The binder covers a mostly helical surface near the C-terminus of a bacterial zinc finger DksA/TraR C4-type domain-containing protein, where nonpolar side chains lie beside charged ones. All structures and outcomes here are computed rather than measured, so each statement about binding is a prediction drawn from a modelled interface.

Target sequence: MDKKLTKTFIDSQKERLEKDLKKILQQIEDLKKDDPFSDPDHASDNAAVDTDVREQVGHDTIEAQIKDLNRKTNDIKAALGRIEKNKYGHCEKCGKVVPLARLKLIPEAQYCVACEAKLRQ

Starting binder, 63 residues: QDLFDIIYRIVRAIRRMNRRQLSPQDLFDAAIRRISRELPGVDPDDDEFLEALARAVKRVLNE

Structure prediction before any mutation:
């Protein structure tokens, strides 16, 4: 059965991707504000070792969150690029159409279910 | 129905076991891996299954 992605669907996915990108970029900026190391007045010669450890754990946690969000922005930008090239909705590894249910949930999806499973091995 | 309830419970369990908030993609893909192990009769390329899984993931993320 021929299941093709319509222009209307692709246009709606473009709008979702653009909205998601803006939202994630704002989330990254908000996380940078919450980083304990972002405050120029936080340093102290006599800071307690326990206090310094707590600030380091807080920083590491935020840094990991930002890295995850940056990966998402990269995926979204790649999906927008595929729309511009008329290649959206095709698995980047095998070329098969990505299942519609997956694209509706994950507009930035790069791979079909089978190829995604192989990459995770 | 019965399949959706099973999928929903698996998705919810995966979400609960993870301390980090999982992305929709991570949750969807983790669920497929677990369902493939626990329900080998389910075809991971079946449209009905994939639609049920997507609904379950969306529901769990909105809770």
């Amino acid at each position: 059965m021929d299941k093709k992605l319509t222009k209307t669907f692709i246009d709606s996915q473009k709008e979702r991707l653009e909205k998601d990108l803006k939202k994630i970029l704002q989330q990254i900026e908000d996380l940078k504000k919450d980083d304990p190391f972002s405050d120029p007045d936080h340093a102290s010669d006599n800071a307690a070792v326990d206090t310094d450890v707590r600030e380091q754990v807080g920083h590491d946690t935020i840094e990991a969150q930002i890295k995850d969000l940056n990966r998402k922005t990269n995926d979204i930008k790649a999906a927008l690029g595929r729309i511009e090239k008329n290649k959206y909705g095709h698995c980047e590894k095998c070329g098969k159409v990505v299942p519609l249910a997956r694209l509706k949930l994950i507009p930035e999806a790069q791979y079909c279910v089978a190829c995604e499973a192989k990459l995770r091995q | 129905q019965d399949l959706f309830d099973i999928i929903y419970r698996i998705v919810r369990a995966i979400r609960r076991m993870n301390r980090r908030q999982l992305s929709p993609q991570d949750l969807f893909d983790a669920a497929i891996r677990r369902i493939s192990r626990e329900l080998p009769g389910v075809d991971p390329d079946d449209d009905e299954f994939l639609e049920a899984l997507a609904r379950a993931v969306k529901r769990v993320l909105n809770e």

The binder meets this surface mainly through its second and third helices. Each trial makes replacements in the current lead, initially the starting binder, and is compared with it.

Trial 1. What happens when binder Gln25 changes to Glu?

Prediction: Binding is expected to be greatly reduced. Gln25, in helix 2, rests against target Ile106. Glu keeps a similar shape but adds a negative charge, and the variant has no reliable placement on the target.

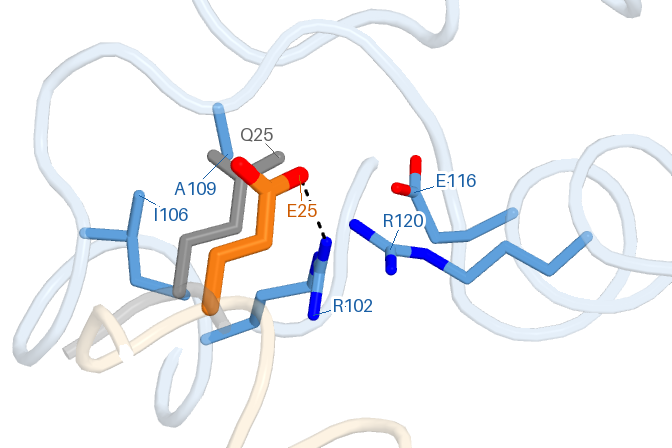
Gln25 to Glu, with the old side chain gray, the new one orange, and target residues, including Arg102, Ile106 and Glu116, blue. Throughout, dashed lines are the polar contacts of just the one model drawn; the description keeps to bonds found in a majority of the models.

Trial 2. What does binder Pro24 to Ala do?

Prediction: Modelled binding is improved, and this becomes the current lead. Both residues touch target Leu105, so the contacts do not explain the gain. Removing proline's rigid ring may let helix 2 settle more comfortably.

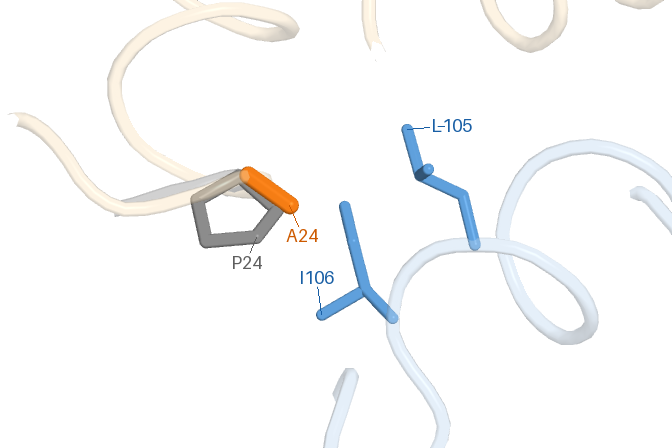
Pro24 to Ala, beside target Leu105 and Ile106.

Trial 3. How does the binder fare with Glu51 to Met and Val57 to Leu?

Prediction: Computed binding is sharply reduced. In helix 3, Glu51 only grazes target Ala101, while Val57 lies against target Leu105. The larger Leu might crowd that contact, but the variant's position is uncertain and neither replacement is tested alone.

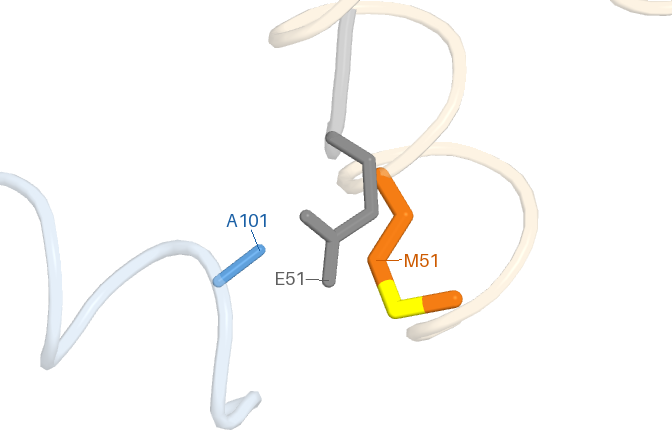
Glu51 to Met, near target Ala101.

Trial 4. What follows from binder Gln25 to Asp with Phe28 to Met?

Prediction: There is a large reduction in predicted binding. In helix 2, Gln25 touches target Ile106, and Phe28 spans target Arg102, Leu105 and Ile106. With a shorter, charged residue at 25 and no ring at 28, no dependable complex emerges to show which change matters.

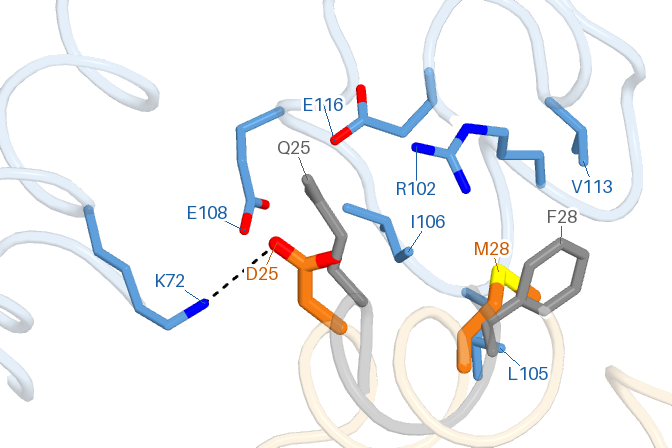
Gln25 to Asp and Phe28 to Met, with target residues including Arg102, Leu105 and Ile106.

Trial 5. What if the binder takes Gln25 to Val and Arg33 to Leu?

Prediction: The pair greatly reduces modelled binding. Leu removes a helix 2 positive charge close to target Arg120, which should ease repulsion, yet the binder loses its clear placement. Val, branched near the backbone, may suit the helix or its contact with target Ile106 poorly.

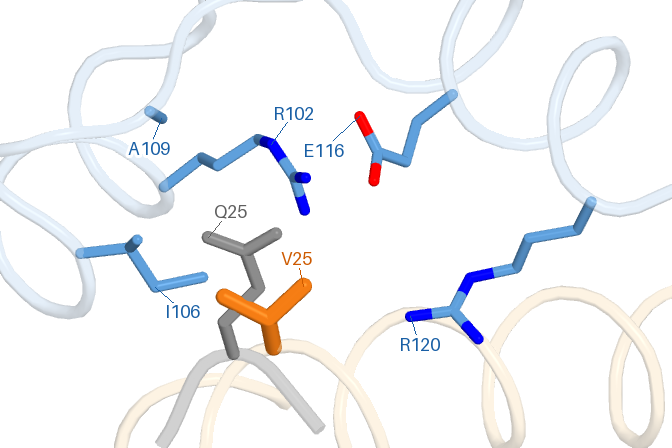
Gln25 to Val, with target residues including Arg102, Ile106 and Glu116.

Trial 6. How do binder Gln25 to His, Asp29 to Gly, Ile32 to Leu and Val57 to Ala act together?

Prediction: Expected binding is far reduced. Gly cannot keep Asp29's salt bridge to target Arg102 and tends to loosen helices. The other replacements alter side chains touching target Ile106, Val113 and Leu105, respectively. Without a trustworthy bound arrangement, the cause stays open.

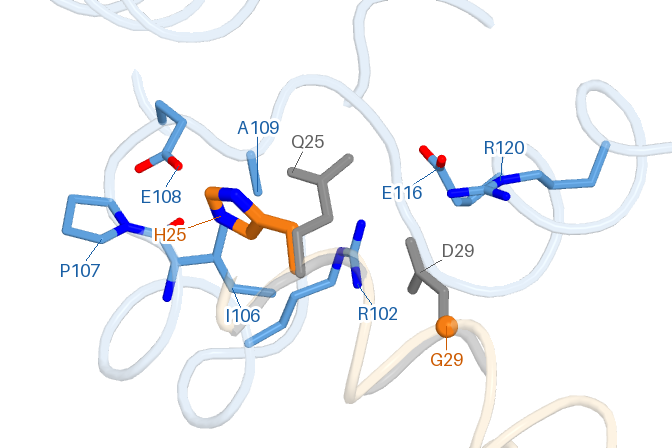
Gln25 to His and Asp29 to Gly, overlaid on the earlier design's pose, near target Arg102, Ile106 and Glu116.

Trial 7. What comes of binder Gln25 to Met, Asp29 to Asn, Leu50 to Trp and Ala54 to Met?

Prediction: Computed binding is greatly reduced. The helix 2 replacements affect the contact with target Ile106 and the charge paired with target Arg102. In helix 3, Leu50 meets target Pro99, and Ala54 meets target Ala101 and Leu105. Bulkier residues may not fit there, though the variant's contacts are too uncertain to tell.

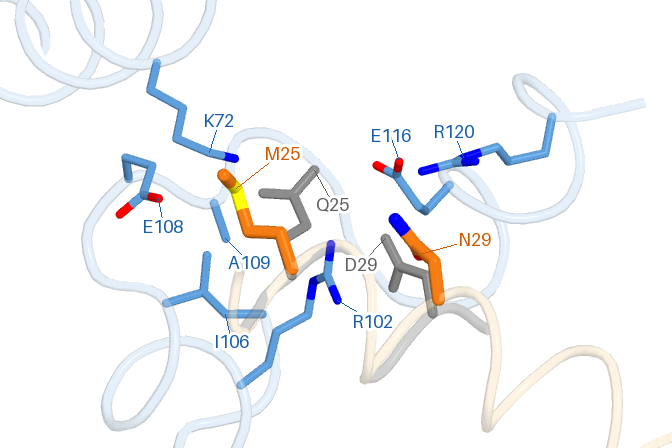
Gln25 to Met and Asp29 to Asn, overlaid on the earlier design's pose, near target Arg102, Ile106 and Glu116.

Trial 8. How does the binder respond to Phe28 to Ile, Asp29 to Leu, Glu51 to Ile and Ala54 to Leu?

Prediction: Modelled binding is strongly reduced. The binder gives up Phe28's ring and Asp29's salt bridge to target Arg102, and adds bulk facing target Ala101 and Leu105. Although more nonpolar, it finds no convincing position on the target.

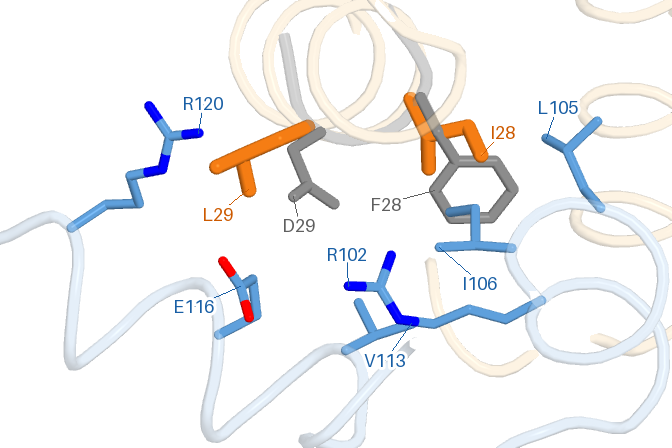
Asp29 to Leu and Phe28 to Ile, overlaid on the earlier design's pose, near target Arg102, Leu105 and Glu116.

Trial 9. What is the effect of binder Arg20 to Lys plus Val57 to Lys?

Prediction: A steep reduction in binding is expected. Arg20, in a loop, forms a salt bridge with target Asp68, and Lys preserves its charge. Placing a charge at 57 against nonpolar target Leu105 seems the likelier problem, but no reliable complex confirms this.

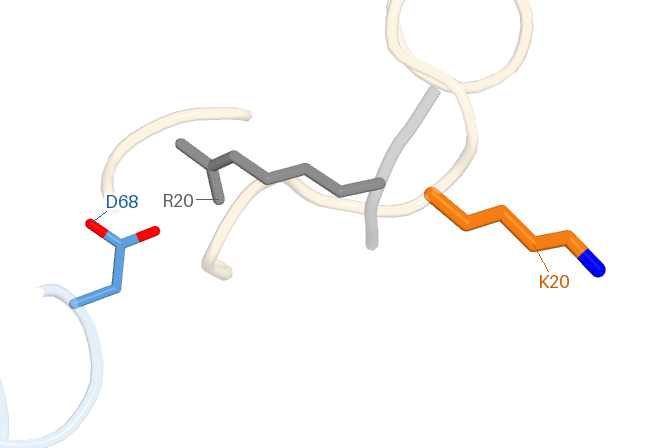
Arg20 to Lys, overlaid on the earlier design's pose, near target Asp68.

Trial 10. What happens with binder Phe28 to Tyr alone?

Prediction: This single replacement greatly reduces computed binding. Tyr adds just a hydroxyl to the ring lying against target Arg102, Leu105 and Ile106, yet the binder's placement becomes uncertain. The hydroxyl may lack room or a hydrogen-bonding partner.

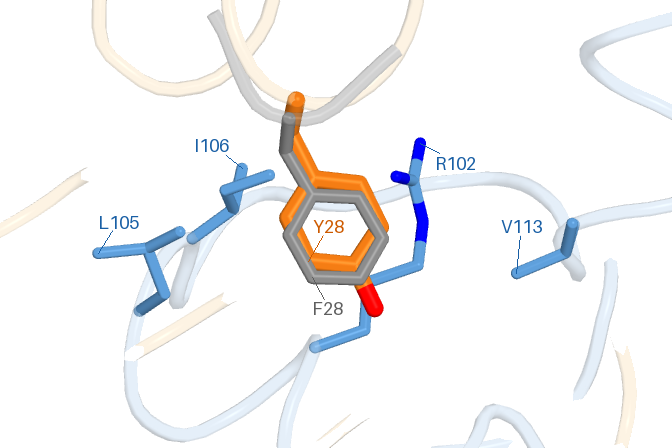
Phe28 to Tyr, with target Arg102, Leu105, Ile106 and Val113.

Trial 11. Where do binder Asp29 to Asn and Arg33 to Lys take the design?

Prediction: Modelled binding is reduced. Asn29 still touches target Glu116 and hydrogen-bonds to both it and target Arg102, but the salt bridge is gone. Lys33 makes no lasting contact, whereas Arg33 sits near target Arg120. Losing the salt bridge may outweigh the relief of like charges.

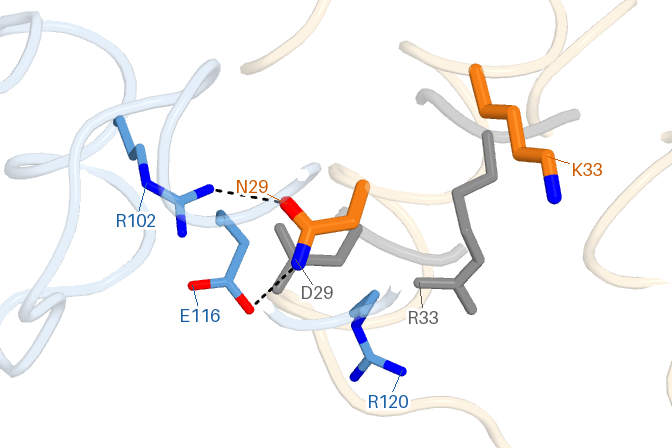
Asp29 to Asn and Arg33 to Lys, with target Arg102, Glu116 and Arg120.

Trial 12. What results from binder Gln25 to Glu with Leu50 to Val?

Prediction: Expected binding is improved, and both replacements enter the current lead. Where Leu50 touches only target Pro99, the smaller Val also meets target Ala101 and Arg102. Glu25 stays against target Ile106, despite nearby negative charges on target Asp75, Glu108 and Glu116.

Elsewhere, binder Phe28 and Pro44 gain contact with target Val113. Binder Asp29 gains a salt bridge to target Arg120 and stops resting on target Glu116, while binder Arg20 loses its bridge to target Asp68. Val50 may let the binder reseat itself. However, the unfavorable Glu25 variant of trial 1 also lacks Ala24, so Val50 cannot take sole credit.

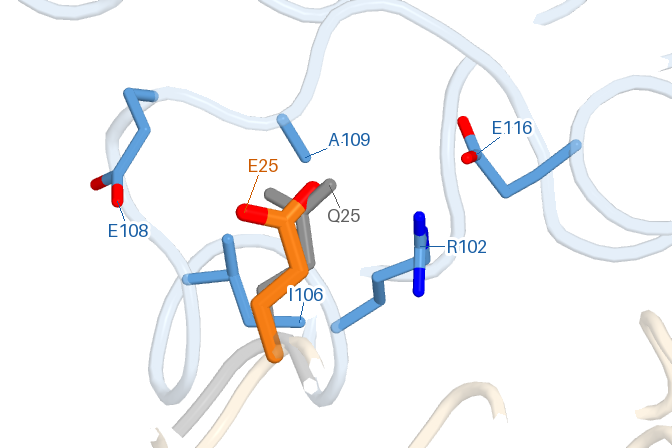
Gln25 to Glu, with target residues including Ile106, Glu108 and Glu116.

Trial 13. What do binder Phe28 to Met, Asp29 to Ile, Arg33 to Asp and Asp47 to Glu do together?

Prediction: The combination improves computed binding and becomes the current lead. Ile29 trades salt bridges with target Arg102 and Arg120 for packing against target Glu116, Ala117 and Arg120. Both arginines still find partners: binder Glu25 pairs with Arg102, and binder Asp26 regains its starting bridge to Arg120. Glu25 also no longer lies near target Glu108.

Of Phe28's contacts, Met28 keeps only target Arg102. Asp33 has no persistent contact but removes a positive charge near target Arg120, and Glu47 in helix 3 merely brushes target Lys3, Asp47's salt-bridge partner. The gain may come from new packing with charge pairing preserved, though no replacement is isolated.

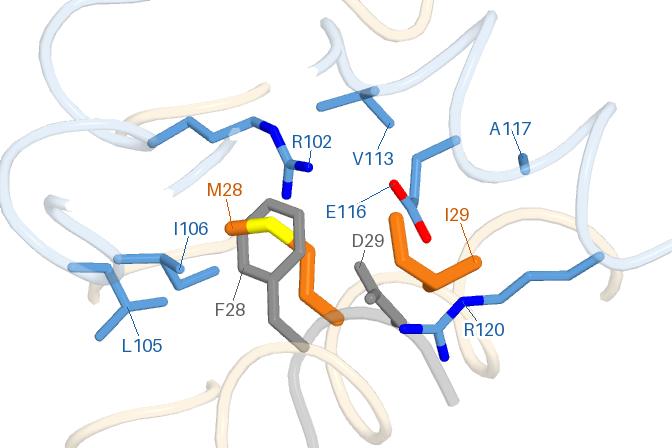
Asp29 to Ile and Phe28 to Met, with target residues including Arg102, Glu116, Ala117 and Arg120.

Trial 14. How does binder Pro44 to Ala turn out?

Prediction: Modelled binding is essentially unchanged, and the current lead keeps Pro44. Either residue in this loop rests on target Val113 and Ala114, suggesting that the contact does not need proline's ring.

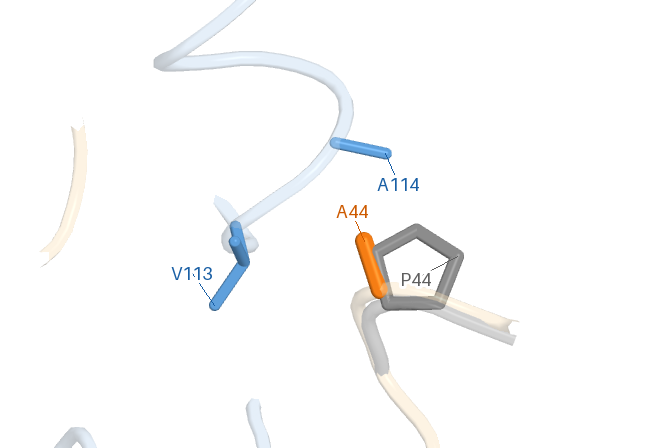
Pro44 to Ala, beside target Val113 and Ala114.

Trial 15. What if the binder combines Asp26 to Glu, Val50 to Trp, Ala54 to Met and Lys58 to Trp?

Prediction: Binding is predicted to be greatly reduced. Glu lengthens the side chain paired with target Arg120. The other replacements enlarge the helix 3 face that meets target Pro99, Ala101, Arg102 and Leu105. Crowding is plausible, as in trial 7, but the variant cannot be placed with confidence.

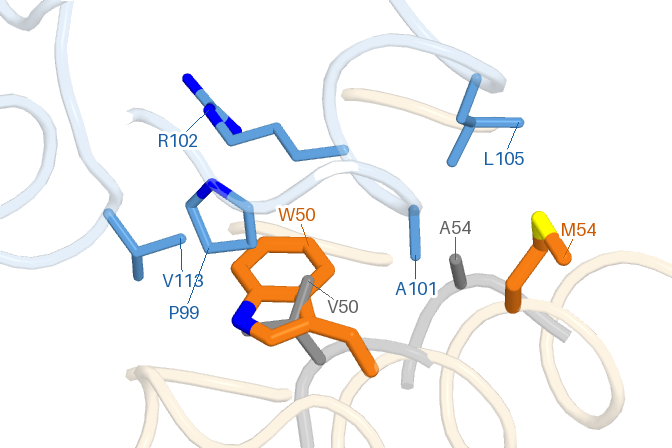
Val50 to Trp and Ala54 to Met, with target residues including Pro99, Ala101 and Leu105.

Trial 16. What does binder Val57 to Ile do?

Prediction: Computed binding stays about the same, so Val57 remains. Both side chains lie against target Leu105, which apparently accommodates the extra carbon without benefit.

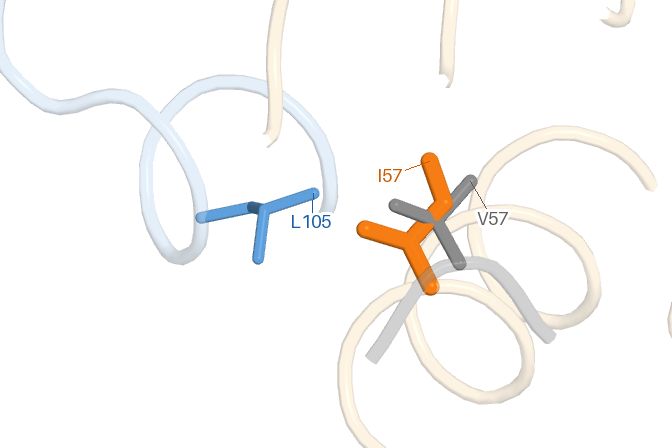
Val57 to Ile, beside target Leu105.

The best design overall comes from trial 13, with predicted binding greatly improved over the start and a confidently modelled interface. It carries Pro24 to Ala, Gln25 to Glu, Phe28 to Met, Asp29 to Ile, Arg33 to Asp, Asp47 to Glu and Leu50 to Val.

Final binder: QDLFDIIYRIVRAIRRMNRRQLSAEDLMIAAIDRISRELPGVDPDDEEFVEALARAVKRVLNE

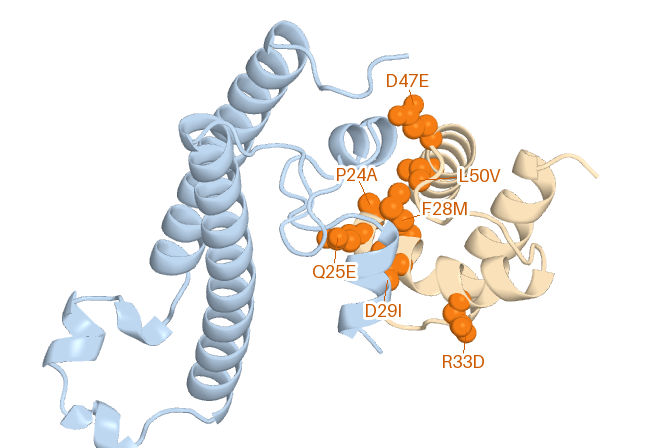
The final complex, with the target pale blue, the binder pale orange, and side chains that differ from the start as orange spheres.

The predictions favor compact nonpolar side chains over the target's Pro99, Ala101 and Leu105: Ala at binder positions 24 and 54, Val at 50, and Val or Ile at 57. Binder Lys58 also lies on Leu105. Binder Ile32 and Pro or Ala at 44 cover target Val113, while binder Asp45 hydrogen-bonds to the backbone of target Val113 and Ala114.

On helix 2, they favor acidic residues at 25 and 26 to pair with target Arg102 and Arg120, alongside nonpolar Met28 and Ile29. Context matters, since Glu25 and Met28 each also appear in a variant with much weaker predicted binding.

The predictions argue against Tyr at 28. Less certainly, because these changes come in groups, they argue against bulky residues at 50 and 54, a charge at 57, and removing Asp29 without another partner for target Arg102.